# Designing a minibinder for a DegV family protein

The target is a DegV family protein from Chloroflexota.

Target sequence: MTGAAQLKEKFVSTVDSMTLSGGLRFQVLAAAKAAQLGWSMATIQERLDAIRAKTEVIYTLETLEYLARGGRIGRVQALAGSVLKIKPIIRVDHADGKYTTVGKGRTIKKNIASMVSHISDLYGDTPLWATVLHGRFEKGAEMMRTSIQEGLNIKKLETTRISPVLGVHTGPGIVGAAILPMALVEDLF

Starting binder sequence: QPEENLLVFGSSAFFDDKEEYRKHVKKMVKKALKKAKKSGKKGPEVRVEEDDDDEFDQDPVVFLR

Computed backbone of the complex, before any changes:
Amino acid sequence: MTGAAQLKEKFVSTVDSMTLSGGLRFQVLAAAKAAQLGWSMATIQERLDAIRAKTEVIYTLETLEYLARGGRIGRVQALAGSVLKIKPIIRVDHADGKYTTVGKGRTIKKNIASMVSHISDLYGDTPLWATVLHGRFEKGAEMMRTSIQEGLNIKKLETTRISPVLGVHTGPGIVGAAILPMALVEDLF
Amino acid sequence: QPEENLLVFGSSAFFDDKEEYRKHVKKMVKKALKKAKKSGKKGPEVRVEEDDDDEFDQDPVVFLR
């Protein structure tokens, strides 16, 4: 089996997505479409690097407890000692794929507004692909979707639930979004 | 003759130790190759598969032509 394994490794490429959930989804969908269009592996990888660099993934959580117990708390560990019922806002830092804080607030409604403001600061009037992400939190997803459409230049909008595996690590009641400039995928879709 | 390629996704974000990440990726590549061989056919030109054994993240595989 050894010789066959060596031959097959010649035909396997790996991607470090440096992200998760909706951010990973952007990369997977773009790679699949690029492959369908006949792009070389090198060209696919170059596009994925660009997508990764411009993707924002941001969430609000009920608590950091689940991330802390799973060892995935990253740079937001400082908030774990809070005694108040403060709901964190965290983002995935695309430089290393780890969580970092954007802010915090007492209510989901305020945190949704903060997340949209953060996205607006990053992207301005750029046409965007947005994917609202939630963990069995339909009301939060609807609020997020409405705020995104009202506050941003949205060309493509989706809502999806986070995977059960991710939900175990983030806990119930997560809501957020993955954001990508539409220009990075216009030639694919 | 077109080459068959697999594109295996992972995220080093879930690993503090790069060696552990490399071991994870090796394991995922091995699983993907075994799945491709077991199918016994060329398969569709492009498809996306998820690894349902991954507790932290879904490590999708894009099968290329």

All structures and effects described here are predictions from a structural model, plausible but untested by experiment.

## The first strand and the loop after it

Once S12D, V48M and E55V are in place, the binder is predicted to hold the target more loosely. In the starting template, S12 hydrogen-bonds to target D16, V48 rests against target V28, and the backbone of E55 bonds to target H169. An aspartate at position 12 might repel target D16, but the variant has no reliable binding mode from which to judge. The template is unchanged.

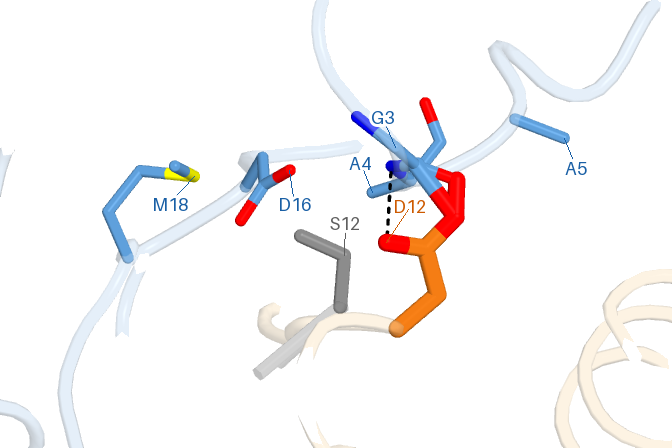
S12D near target D16 and M18, with the old side chain gray, the new one orange and target residues blue. Only one of the repeated predictions is pictured each time, with dashes for its possible hydrogen bonds; the description keeps to bonds found in a majority of the models.

With L7E, A13V and Q58L, predicted affinity decreases, and these changes are dropped. Binder L7 lies against target S13, V15 and M41, a largely nonpolar patch where a charge would probably be costly. Binder A13 sits against target G97, while Q58 only grazes target L24 and S163. The model cannot place this variant with confidence, so the cause stays open.

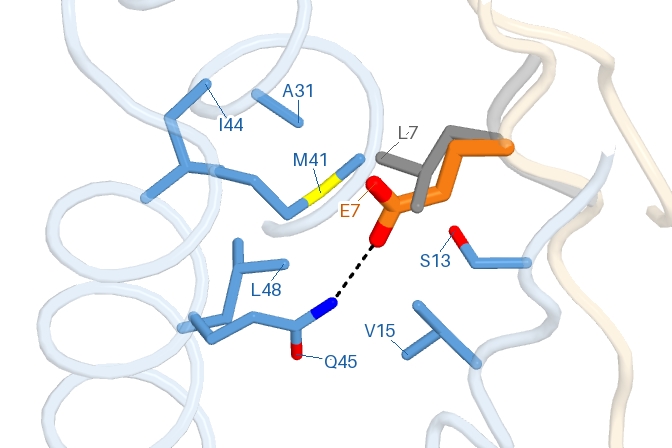
L7E among target S13, V15, M41 and I44.

Introduced together, A13E and K37F are a major setback for predicted binding and are discarded. Again no dependable complex emerges. Binder K37, in the helix, hardly reaches the target, whereas A13 also bonds through its backbone to target K98. Both variants that enlarge residue 13 fare poorly, which suggests limited room there, although neither isolates the change.

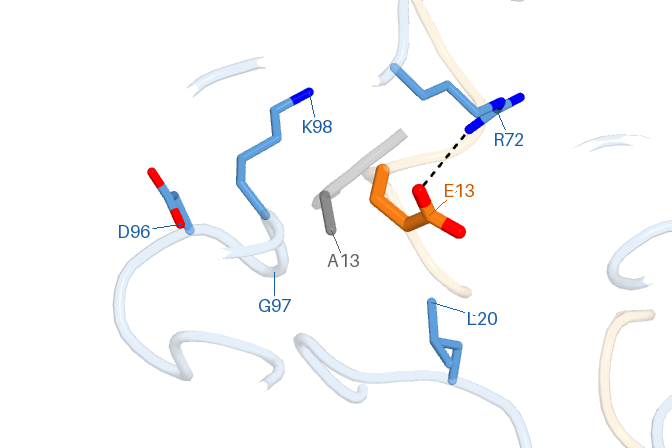
A13E beside target D96, G97 and K98.

## The start of the first strand

On a first look, N5F with P60Y seems to help binding in the model, and this variant becomes the template. Binder F5 contacts target M41 as the asparagine did, but an aromatic ring is probably a better partner for methionine. In the third strand, P60 had touched target L24 and V28, while Y60 makes no consistent contact in this structure. The contacts hint at F5, but the two effects cannot be separated.

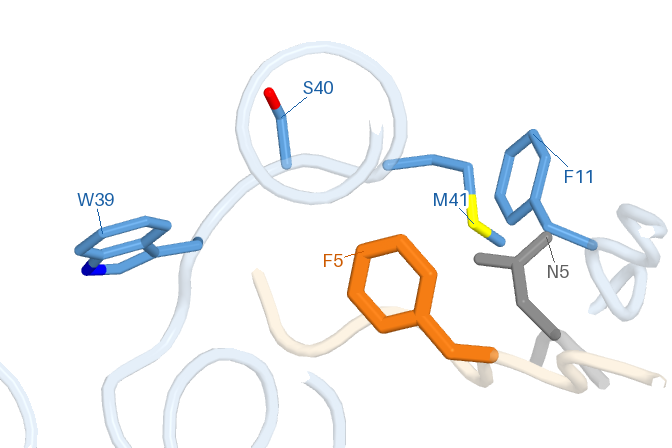
N5F near target F11 and M41.

With L6I and E45K added, the binder is expected to bind more tightly, and both are carried forward. Binder I6 retains the leucine's backbone hydrogen bonds to target F11 and S13 and its packing on V12, while neighboring F5 now reaches target I44. Isoleucine favors strand conformations and may steady this pairing. Binder residue 45 has no lasting target contact before or after.

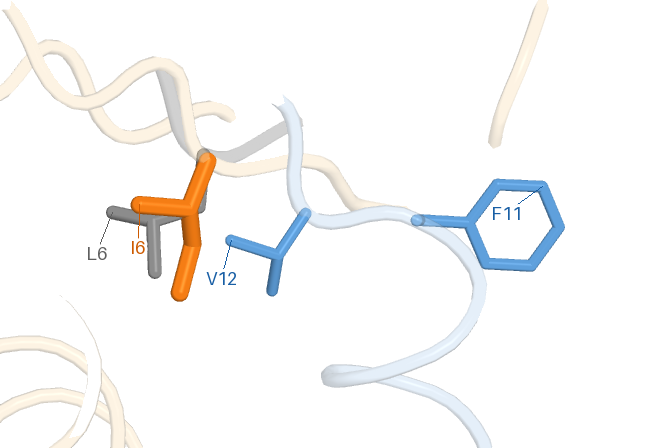
L6I alongside target F11 and V12.

## The helix, loops and sheet face

As a result of S11D and L33F, computed affinity falls sharply, so the template stands. Binder S11 had hydrogen-bonded to the backbone of target T19. The aspartate instead forms a salt bridge with target R72, but lies close to the like charge of target D16. In the helix, F33 contacts target K8 and F11, where leucine touched E9 and V12. Binder F5 also loses target I44, and binder F14 loses target L20. Repulsion, added bulk or both may be responsible.

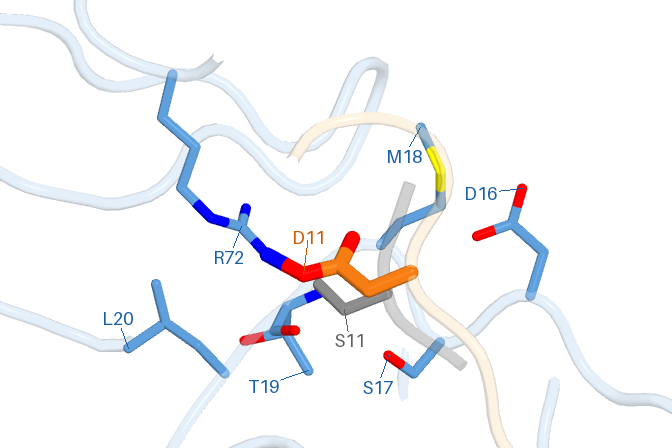
S11D among target D16, T19 and R72.

In this binder, F15L and E55K are together neutral for predicted binding and are not retained. Binder residue 15 bonds to target K98 through its backbone, which leucine does equally well, and residue 55 only brushes the target with either charge. New contacts elsewhere, including a salt bridge from binder E4 to target K10, bring no net gain.

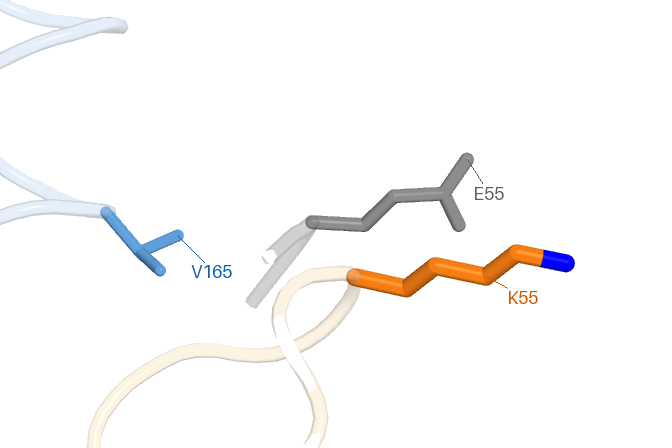
E55K shown with target V165.

The combination of F9I, F15W and D53V appears to leave modelled binding about level, and the template stays. Binder F9 spans target V15, L24, Q27, V28, A31 and L48, of which the smaller isoleucine keeps only V28. Binder W15 loses the bond to target K98, and V53 gives up a faint contact with target V165. New packing of binder A13 on target L20 and binder F14 on target Y99 may compensate, but the contacts do not really explain this tolerance.

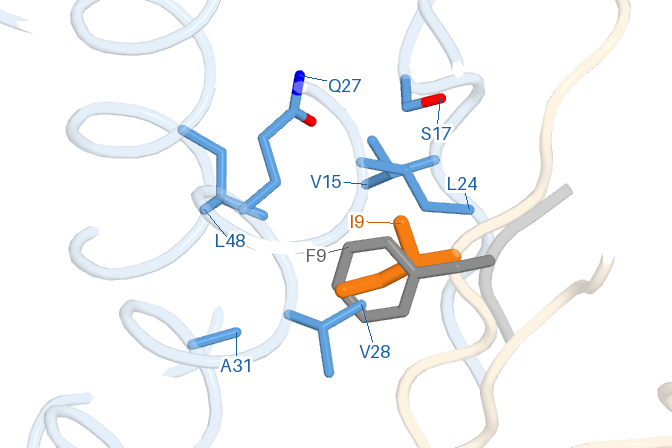
F9I facing target V15, L24, Q27, V28, A31 and L48.

Once K37E and Y60F are made, the binder is predicted to bind much as before, and neither is kept. In the current template, Y60 does rest on target L24 and V28. Phenylalanine does the same, suggesting that the hydroxyl is dispensable. Reversing the charge at binder position 37 removes only a glancing contact with target K8.

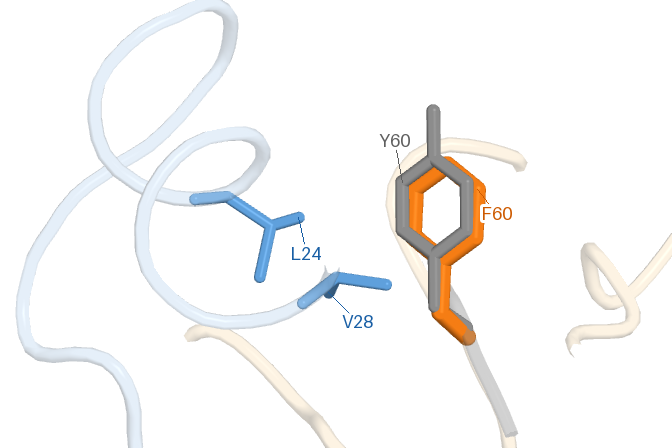
Y60F against target L24 and V28.

With L33P and D54S, expected affinity decreases, and the variant is set aside. Binder L33 packs against target E9 and V12, whereas proline makes no stable contact and, lacking a backbone NH, may distort the helix. Binder residue 54 skims target V165 in either form. Binder F14 also loses its backbone bond to target R72, and Q58 its contact with target S163.

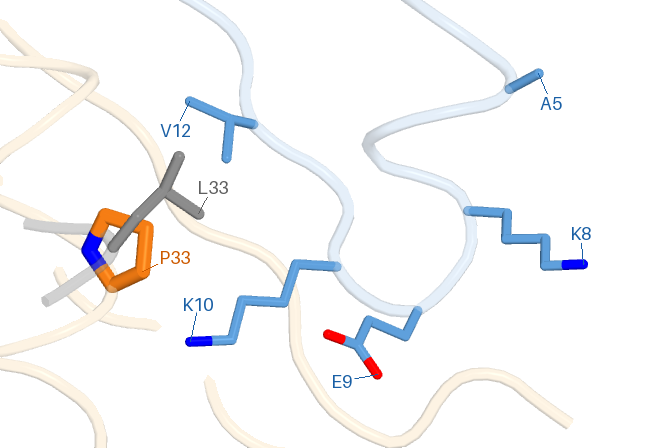
L33P near target K8, E9 and V12.

## The central strand and flanking loops

Introduced as a set, V8I, Q58E and L64V improve predicted binding and enter the template. Binder I8 preserves the backbone bonds to target S13 and V15 and extends its packing from T14 to V12. Where Q58 merely lay against target S163, E58 hydrogen-bonds to it and to the backbone of target S21, as suits a carboxylate. Adjacent binder D57 gains a bond to the backbone of target V165. Binder V64 settles against target A35, though V62 loses target A32. Any of the changes could contribute.

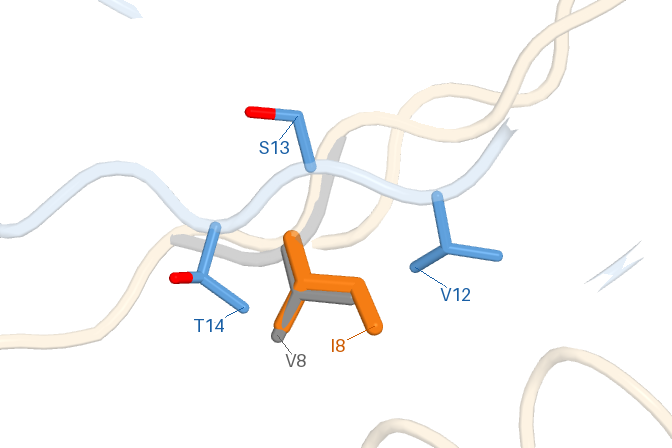
V8I beside target V12, S13 and T14.

The pair A13G and F56Y seems to strengthen modelled binding, and both are kept. Binder G13 trades the alanine's packing on target G97 for light contact with D96, G97 and K98, while residue 56 remains marginal to target R72. Binder S11 gains a hydrogen bond to target S17. Glycine may let the loop settle more comfortably, in keeping with the poor showing of larger residues here, although a role for Y56 cannot be excluded.

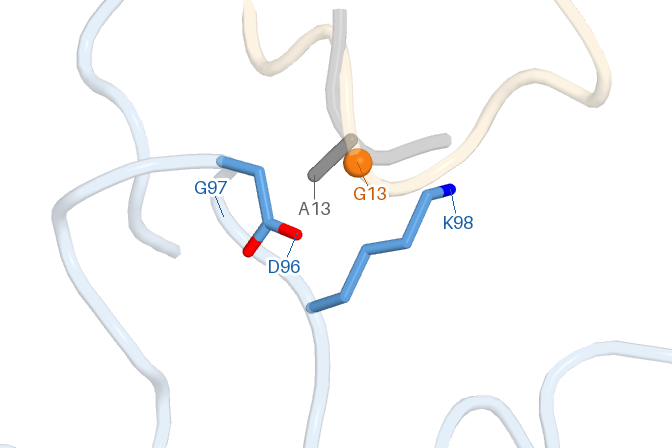
A13G next to target D96, G97 and K98.

## The two ends of the first strand

With E3H, F5M and Y21L in place, the binder is predicted to bind far more loosely, and the template is retained. Binder F5 had packed against target F11, M41 and I44. M5 instead makes the backbone bonds to target F11 and S13 that I6 makes in the template, suggesting that the strand has slipped in register. Binder H3 loses the glutamate's contact with target S40, L21 loses the tyrosine's contact with target D16, and F15 no longer bonds to target K98.

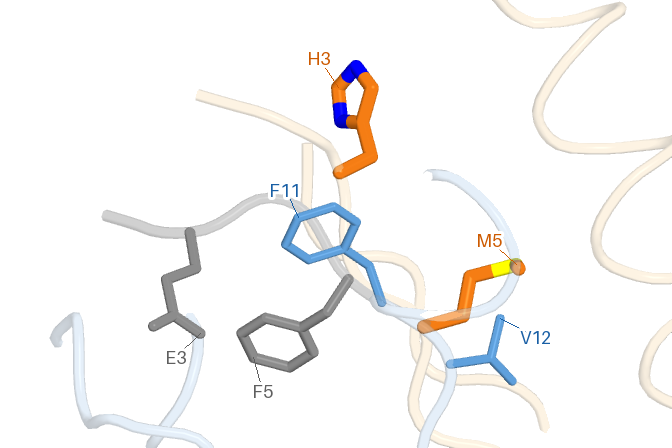
F5M and E3H with target F11 and V12, the old binder overlaid on the new pose.

As a result of G10K and K35R, predicted affinity drops, and neither is adopted. Binder K10 keeps the glycine's backbone bonds to target V15 and S17, but the following loop rearranges. Binder S11 loses its bonds to target S17 and T19, while S12 gives up a backbone bond to target D16 and engages M18 and T19. Binder residue 35 has no persistent target contact, so the lysine at position 10 is the likelier cause.

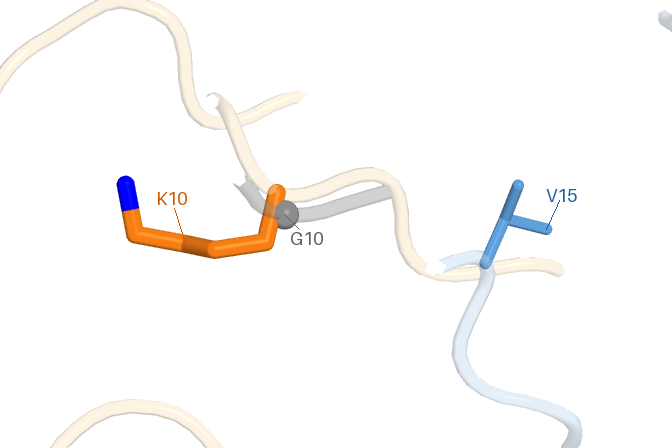
G10K shown with target V15.

Introduced together, G10K, S11N and D57G are neutral for computed binding, leaving the template as it is. Binder K10 still pairs with target V15 and S17, and N11 packs against target M18, T19 and G97, bonding to the backbones of the last two. Binder G57 forfeits the aspartate's bonds to target S163 and V165. Lysine is thus tolerable at position 10 in this setting, perhaps because asparagine anchors the loop in another way.

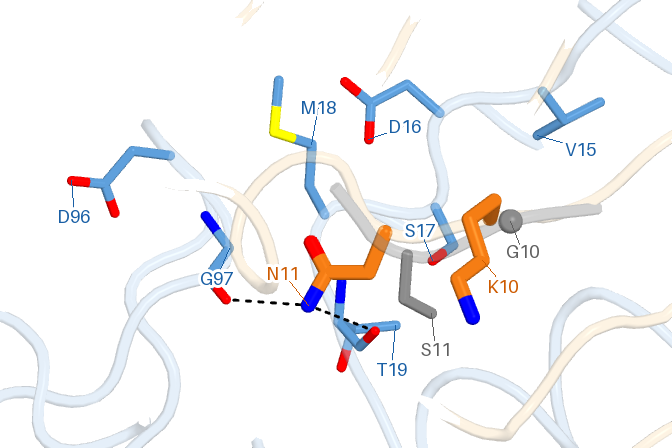
S11N and G10K near target V15, S17, M18, T19 and G97.

Taken together, F5L and V64M seem to hurt predicted binding and are not kept. Binder L5 only grazes target F11 and M41 and no longer reaches I44, whereas M64 contacts target A35 as valine did. New contacts from binder P2 to target F11 and binder A36 to target K10 do not make up the difference. As with F5M, the loss of the ring is a plausible but unisolated cause.

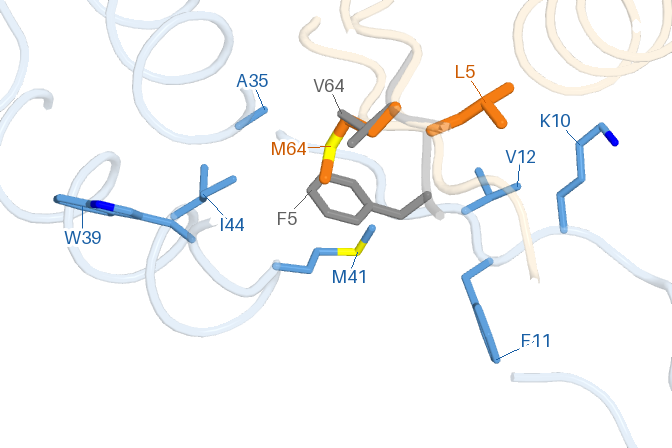
F5L and V64M with target F11, A35, M41 and I44.

## What the target wants from a binder

The best design carries N5F, L6I, V8I, A13G, E45K, F56Y, Q58E, P60Y and L64V. Its interface is modelled with confidence, and its predicted binding is far better than that of the starting binder.

Final binder sequence: QPEEFILIFGSSGFFDDKEEYRKHVKKMVKKALKKAKKSGKKGPKVRVEEDDDDEYDEDYVVFVR

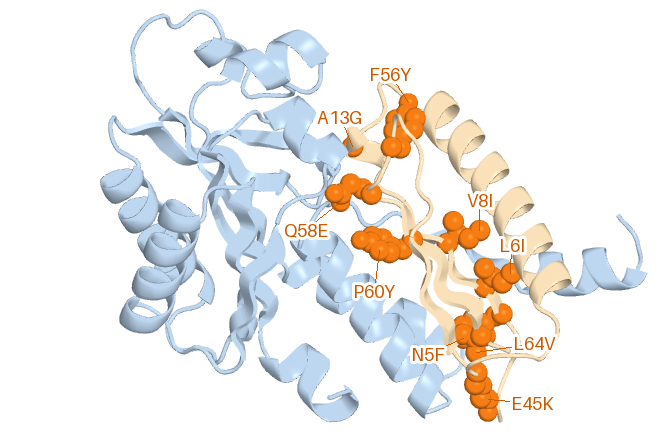
The final complex, with the target pale blue, the binder pale orange and side chains that differ from the start as orange spheres.

The predictions favor a binder strand that pairs, through positions 6, 8 and 10, with the target backbone from F11 to S17. Isoleucine suits positions 6 and 8. Hydrophobic side chains support the pairing: phenylalanine at binder position 5 against target F11, M41 and I44, leucine at 7 against M41, and leucine at 33 against V12. Target L24 and V28 accept either phenylalanine or tyrosine at binder position 60, and binder F9 packs widely nearby, though isoleucine is tolerated in one combination.

In the loops, the predictions favor glycine at binder position 13, uncharged hydrogen-bonding side chains at 11 and 12, and a glutamate at 58 reaching target S21 and S163. Since every change was tested in company, these preferences are inferences. With that caution, the predictions argue against acidic residues at binder positions 7, 11 and 12, larger side chains at 13, proline or phenylalanine at 33, and giving up the aromatic ring at 5.